The binder covered a surface made mostly of loops, with a few strand residues alongside them, on a putative secreted protein from Duffyella gerundensis. It was a minibinder of 94 residues that met this surface mainly through its first and third helices. Every structure and binding outcome described here was computed, and none was measured.

Target sequence: MKNSVKASLVSGLFIAMGTFSQVQAEDVAGGTVRFLGTVVNGACAVDAGDVDKVVQMGQVRVADFNGTAGTPAKLRQDVDIKLLDCDTSVAQTAAVTFKGTGSPGYNGILSAGFGAGAATGVGIQLFDTTGEPLLLNTRSTATQLIDGTNTLHFRAGYISVSDTVTPGNADATATFDITYA

Starting binder sequence: SDSSSFDAYREIIRKALAALLNEFERLQAAFDQLRRSADDPDDLDELQAEMDELRAELDELRADDDDDVEEFLEEYQEIAYRYNEIYDEYFEAR

This is the structural model for those sequences.
Amino acid sequence: MKNSVKASLVSGLFIAMGTFSQVQAEDVAGGTVRFLGTVVNGACAVDAGDVDKVVQMGQVRVADFNGTAGTPAKLRQDVDIKLLDCDTSVAQTAAVTFKGTGSPGYNGILSAGFGAGAATGVGIQLFDTTGEPLLLNTRSTATQLIDGTNTLHFRAGYISVSDTVTPGNADATATFDITYA
Amino acid sequence: SDSSSFDAYREIIRKALAALLNEFERLQAAFDQLRRSADDPDDLDELQAEMDELRAELDELRADDDDDVEEFLEEYQEIAYRYNEIYDEYFEAR
Repeated sequence: MKNSVKASLVSGLFIAMGTFSQVQAEDVAGGTVRFLGTVVNGACAVDAGDVDKVVQMGQVRVADFNGTAGTPAKLRQDVDIKLLDCDTSVAQTAAVTFKGTGSPGYNGILSAGFGAGAATGVGIQLFDTTGEPLLLNTRSTATQLIDGTNTLHFRAGYISVSDTVTPGNADATATFDITYA
Repeated sequence: SDSSSFDAYREIIRKALAALLNEFERLQAAFDQLRRSADDPDDLDELQAEMDELRAELDELRADDDDDVEEFLEEYQEIAYRYNEIYDEYFEAR
């Protein structure tokens, strides 16, 4: 008949379990979120994925250039620019100018490779929506717009700009401007 | 022997020039329609003169056999720039 004593011991065990209930919440430094974007005054808005576009050029072999300047690699990669919310009452056509650093002696060909271990003697040739060559710093063929979404289909490929090509990174950067008319 | 290394690049520029001529011819056709339907076609005389001058320069550059590929590119870029100005003027006049 000491069930009350056992209940007191059980209450003591509950008191010990209750002591962890006073954990204080603490603020811990998390991180930073950055929101990047622009507001434009044009007929269309460039899709967010195409504002900072990355084109995977893959690999090309030195042998693909046959030791001869002006030899294009056979593989071409798509460079698609998606235009959203186009309003053809504002403009009926869009054209693109790719801007960047030309290759020495081949200024219409985008320079490729920089820094230590860069490939030498290669550049990037651009192709217009027609499939014809598009030279750096020149406006593309104007594309007729439809209301809503339009996709401008360009292509890029490596081309030799020297008889002697050396292996290494062949990364390149260009900016582009859109002309609505 | 170094002159042959630029032959392929010169051909790339010649293809771009040929494409520009095709663009110009489409613009000429569109301009001819605009002039035909204009209330006062004399307002387009200056633009017509600019197009005629550019056509003559296009034809001259297409006939150019100059071996200096950098100069050839610069001349192409000059003509392309002037074409863009005419193109923009056409759409303002439309």

In the starting model, helix 1 ran from the target's Gly70 and Tyr106 across Pro133 and Leu135 to Thr141. Helix 3 ran from the target's Asn107 past Arg139 to Thr93 and Ala181. This design served as the first running best.

The flag on A19K+N84E was a large predicted loss of affinity. Binder Ala19 had rested against target Glu132, and binder Asn84 against target Arg139. Each swap offered an opposite charge to its neighbour, yet the variant could not be placed on the target with confidence. The longer side chains may not have fitted, though neither swap could be blamed alone.

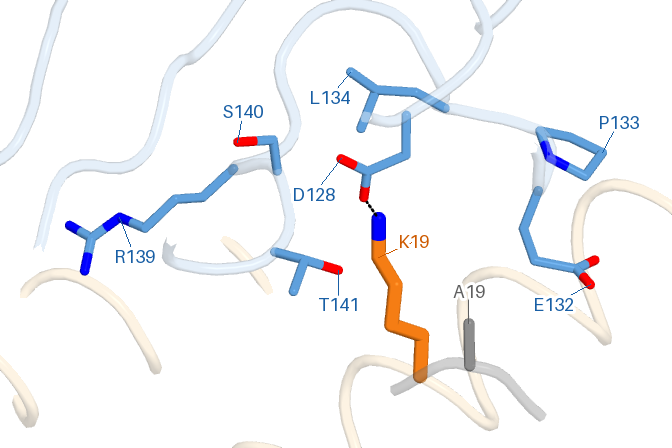
Close-up of A19K, with the old side chain in gray, the new one in orange, and target residues including Glu132, Pro133 and Arg139 in blue. These views use one predicted model apiece and draw its polar contacts as dashes; the text goes by what most predictions agree on, which may be fewer bonds.

For Y9L+D88Y, the call was far worse predicted binding. Binder Tyr9 had lain against target Tyr106 and Ile109 while hydrogen bonding to the backbone of Asn107 and Gly108, and binder Asp88 had formed a salt bridge with target Arg139. No reliable complex emerged. Leucine lacks the ring and hydroxyl, and tyrosine lacks the charge, so either swap could have removed an anchor.

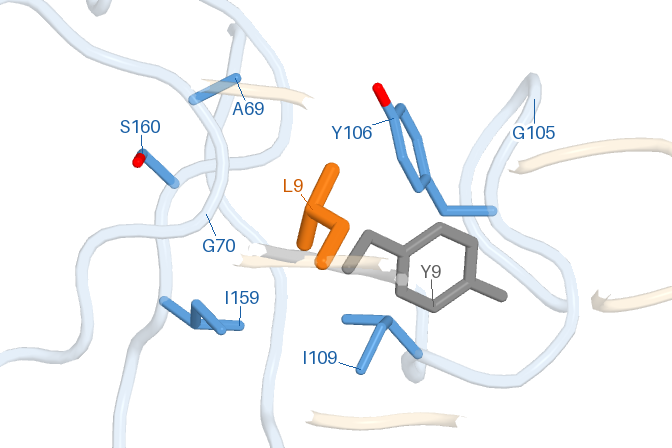
Y9L beside target Gly105, Tyr106 and Ile109.

Binding to the target under A8G+I13V+E70D was predicted to be impaired. Binder Ala8 had sat against target Gly70, binder Ile13 had met target Leu135, and binder Glu70 had only grazed target Gly105. The variant's placement was uncertain. All three swaps shortened a side chain, and glycine also tends to loosen a helix, so poorer packing along helix 1 was a plausible cause.

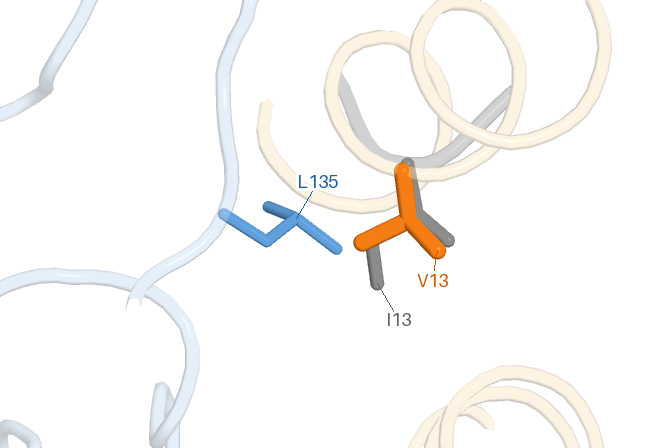
I13V beside target Leu135.

Swapped into the running best, A16V weakened modelled binding. Binder Ala16 had nestled against target Leu135, and with valine there the model found no dependable arrangement. Valine is more hydrophobic, but it is also branched near the backbone and less suited to a helix. This lone swap suggested that the site had little room to spare.

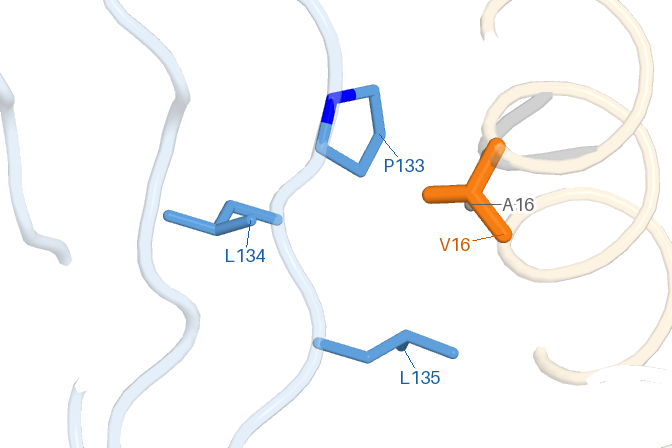
A16V beside target Pro133, Leu134 and Leu135.

I12A+E70L+N84S was flagged for a large computed drop in affinity. Binder Ile12 had covered target Pro133, while binder Glu70 and Asn84 had met target Gly105 and Arg139 respectively, the former only faintly. The new contacts could not be trusted. Losing the hydrophobic cover over the proline ring may have mattered, but its effect could not be separated from the other swaps.

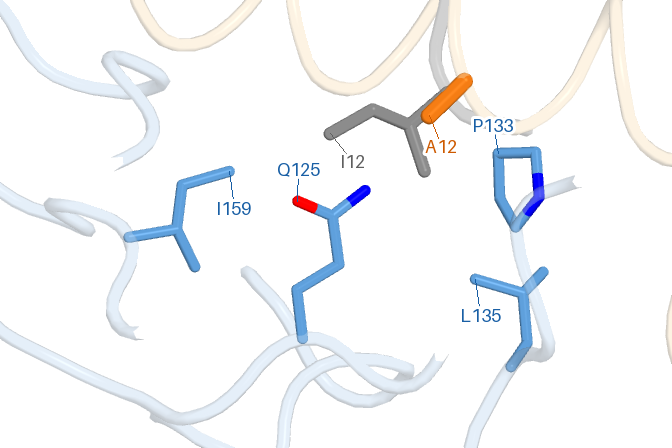
I12A, with the variant laid onto the earlier design's pose, near target Pro133, Leu135 and Ile159.

On S5G, the call was far better predicted binding, and this variant became the running best. Binder Ser5, near the start of helix 1, had made a backbone hydrogen bond to target Tyr106. Glycine merely brushed target Ala69, Gly70 and Tyr106, so the contacts did not explain the gain. Removing the side chain may have let the end of the helix settle more comfortably against these loops.

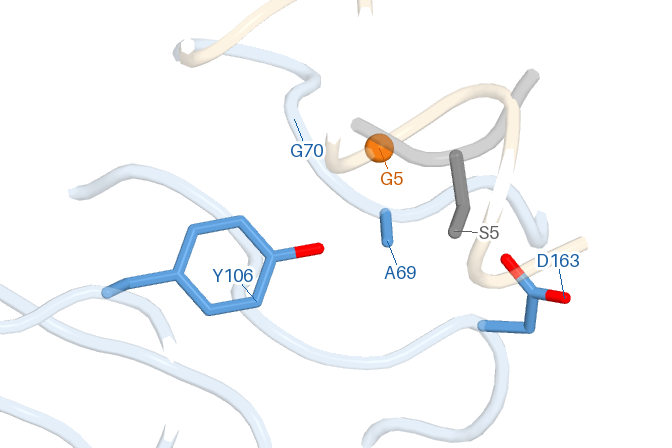
S5G near target Ala69, Gly70, Tyr106 and Asp163.

Binding under A8Q+F91L was predicted to be severely impaired. Binder Gln8 kept the contact with target Gly70 and added a hydrogen bond to the backbone of target Thr71. Binder Leu91 met target Ala181, as phenylalanine had, but nearby binder Tyr87 lost its hydrogen bond to target Thr93. Extra bulk at position 8 or the missing ring at 91 may have shifted how the binder sat.

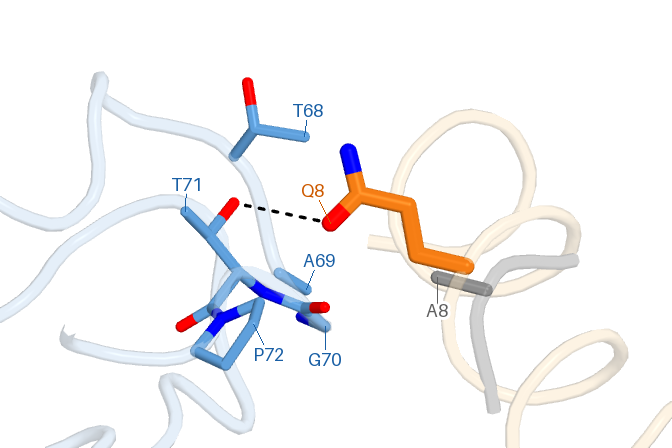
A8Q near target Ala69, Gly70 and Thr71.

Introduced into the running best, N22R+Y87F boosted predicted binding, and both swaps were carried forward. Binder Asn22 had made no lasting contact, whereas arginine reached target Glu132 to form a salt bridge. At binder position 87, tyrosine had hydrogen bonded to target Thr93 and leaned on Ala142; phenylalanine gave up that bond and lay against target Thr93, Ala142 and Ala181. The gain could have come from the charge pair, the nonpolar fit or both.

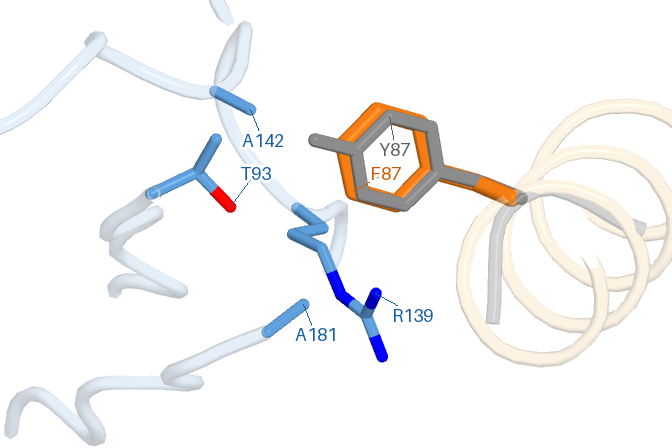
Y87F among target Thr93, Arg139, Ala142 and Ala181.

The flag on Q77Y was little or no change in predicted affinity, and the swap was not kept. Binder Gln77 had skimmed target Leu136 and Thr138. Tyrosine hydrogen bonded to the backbone of the former and rested on the latter. The added contacts may only have repaid the cost of displacing water and holding a large side chain still.

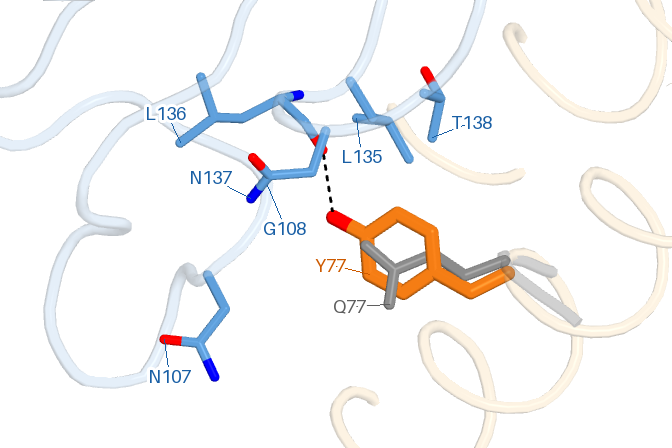
Q77Y beside target Leu136, Asn137 and Thr138.

For K15R, the computed call was no real difference, so lysine stayed. Both side chains at binder position 15 lay against target Pro133, and arginine added a salt bridge to target Glu132. That glutamate already had a partner in binder Arg22, which perhaps left little for another positive charge to gain.

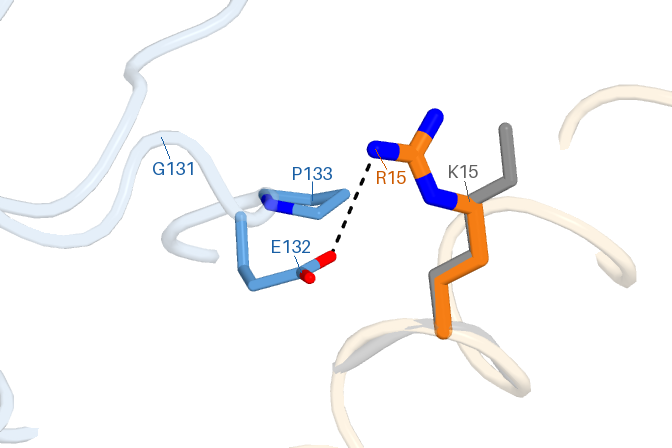
K15R beside target Gly131, Glu132 and Pro133.

Modelled binding under A56V+Q77Y was preserved, and neither swap was adopted. Binder position 56, on helix 2, made no persistent target contact as alanine or valine. Binder Tyr77 again replaced glutamine's light touch with a hydrogen bond to the target's Leu136 backbone and contact with Thr138, still without evident benefit.

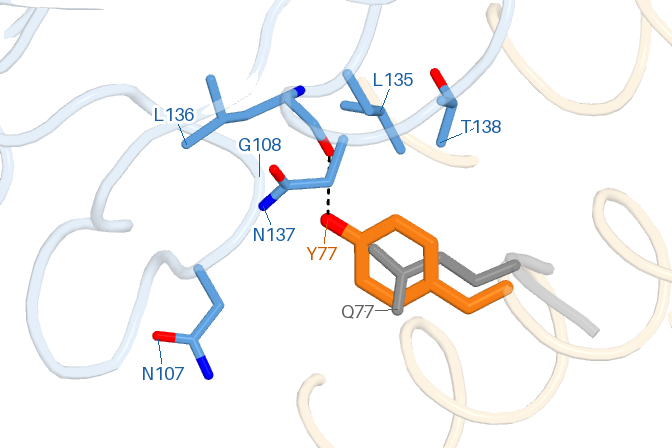
Q77Y with target Asn107, Leu136 and Thr138.

Swapped in together, K15R+D42G+Q77Y did not appreciably alter predicted binding, and the running best stood. Binder Arg15 again bridged to target Glu132, and binder Tyr77 engaged target Leu136 and Thr138. Binder position 42, on helix 2, had no stable contact before or after. Elsewhere, binder Phe87 lost touch with target Ala181. Combining two neutral swaps had uncovered no benefit, although small opposing effects remained possible.

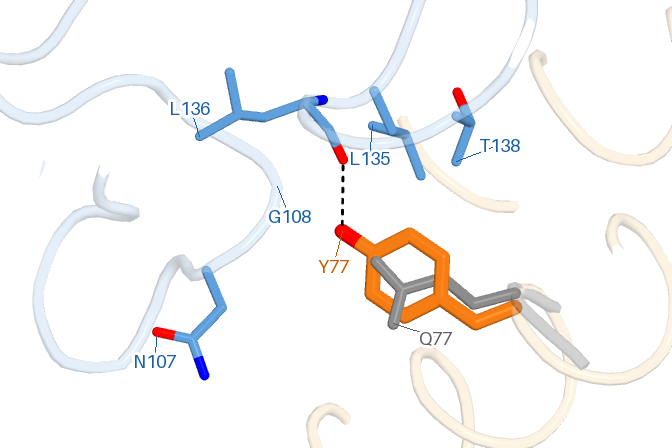
Q77Y near target Gly108, Leu135, Leu136 and Thr138.

A8L+D88P+R94H drew a flag for a large predicted affinity loss. Binder Ala8 had fitted against target Gly70, binder Asp88 had paired with target Arg139, and binder Arg94 had hydrogen bonded to target Gln92. The variant gave no convincing bound structure. Proline was a natural suspect, since it removed the charge and could disrupt helix 3, but leucine might also have crowded the target loop.

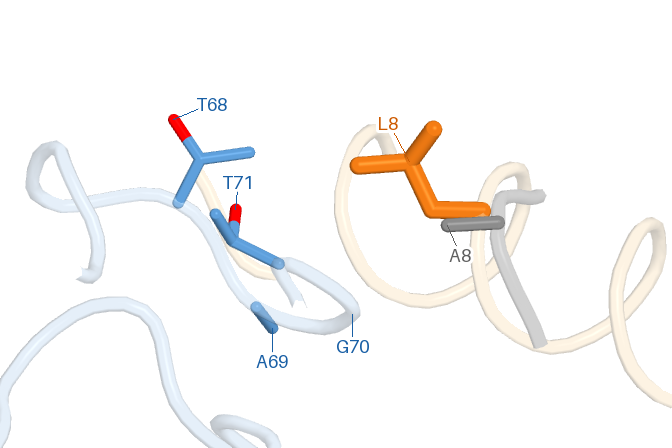
A8L near target Thr68, Ala69, Gly70 and Thr71.

On Q77R+A80K+R94H, the call was better predicted binding, and all three swaps entered the running best. Where glutamine had made only glancing contact, binder Arg77 hydrogen bonded to the backbone of target Asn107 and Leu136 and lay against Thr138. Binder Ala80 had lacked a steady partner, but lysine ran along target Arg139 and hydrogen bonded to its backbone. Binder His94 let go of target Gln92. Long, positively charged donors suit exposed backbone carbonyls, which may explain the gain, though no swap was isolated.

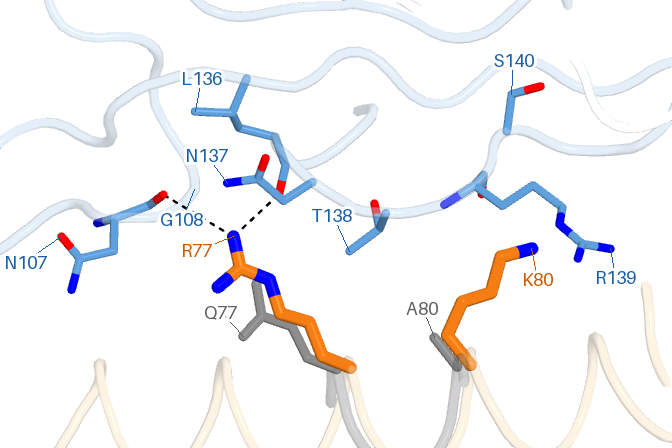
Q77R and A80K beside target Asn107, Leu136, Thr138 and Arg139.

Binding under K15R, tried on this new background, was predicted to be preserved. Binder Arg15 once more kept lysine's contact with target Pro133 and added the salt bridge to target Glu132. The repeat supported the view that this extra charge pair was worth little, and lysine was retained.

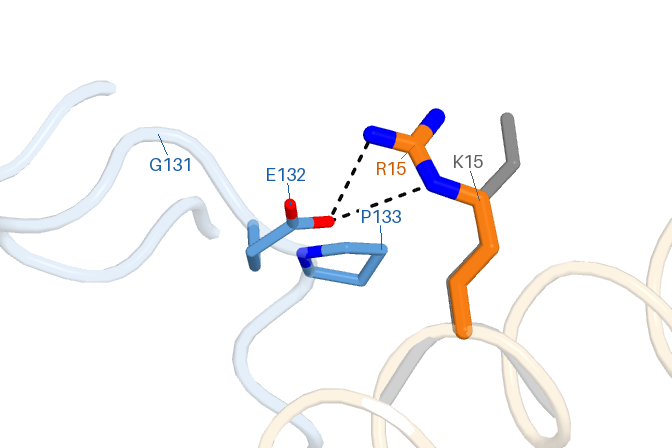
K15R with target Gly131, Glu132 and Pro133.

Swapped into the running best, D88N sharply impaired predicted binding. Binder Asp88 had held a salt bridge with target Arg139, whereas asparagine scarcely reached target Arg139 and Ala181. Binder Phe87 also lost contact with target Ala181, though that had happened earlier without an evident penalty. Because asparagine is close to aspartate in size and shape, the missing negative charge was the likeliest cause.

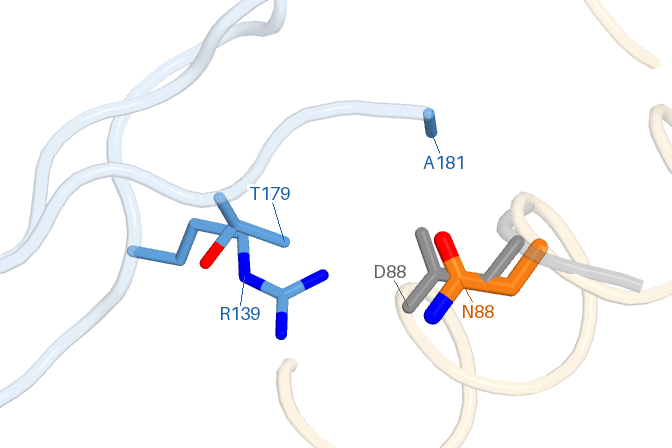
D88N near target Arg139, Thr179 and Ala181.

The flag on S4A+R77Y was essentially unchanged predicted affinity, and the variant was set aside. Binder Ser4 had grazed target Thr68 and Ala69, and alanine grazed only the latter. Binder Tyr77 kept the contacts with target Leu136 and Thr138 but lost arginine's bond to the Asn107 backbone, while binder Ile13 came away from target Leu135. Arginine thus seemed dispensable at 77, hinting that Lys80 or His94 had contributed to the binder's earlier gain.

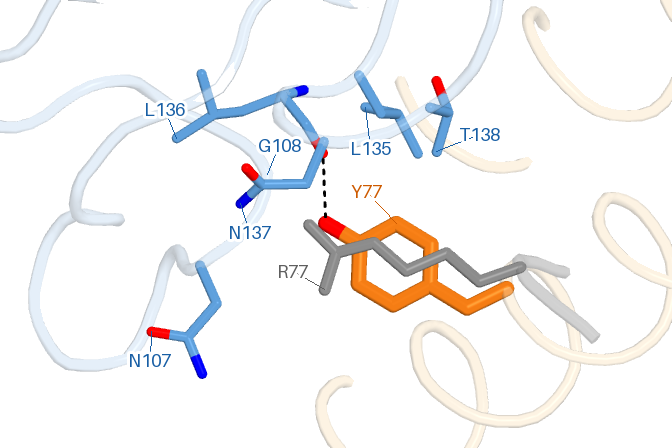
R77Y beside target Asn107, Leu136 and Thr138.

The best design overall carried S5G+N22R+Q77R+A80K+Y87F+R94H. It was predicted to bind far better than the start, and its interface was modelled with confidence.

Final binder sequence: SDSSGFDAYREIIRKALAALLREFERLQAAFDQLRRSADDPDDLDELQAEMDELRAELDELRADDDDDVEEFLEEYREIKYRYNEIFDEYFEAH

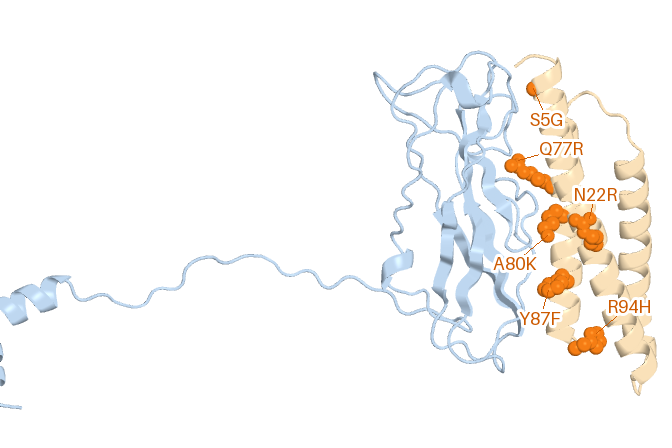
The whole final complex, with the target in pale blue, the binder in pale orange and the side chains that differ from the start as orange spheres.

On helix 1, the predictions favored small residues at close approaches: glycine at binder position 5, beside target Gly70 and Tyr106, and alanine at 16, against target Leu135. Single swaps supported both. Evidence from combined swaps also favored keeping the binder's Ala8 and Ala19, its Tyr9 against the target's Tyr106 loop, and its Ile12 and Ile13 over target Pro133 and Leu135. Binder Arg22, paired with target Glu132, belonged to a favored combination.

On helix 3, the clearest predicted preference was a negative charge at binder position 88 facing target Arg139, which binder Lys80 and Asn84 also contacted. The favored design placed aromatic rings at 87 and 91 over target Thr93 and Ala181, with no need for a hydroxyl at 87. Binder position 77 tolerated glutamine, tyrosine or arginine, much as 15 tolerated either lysine or arginine. The predictions argued against neutralising binder Asp88 or putting valine at 16 and, less directly, against replacing Ala8, trimming the hydrophobic contacts, or adding charges at 19 and 84 merely because an opposite charge lay nearby.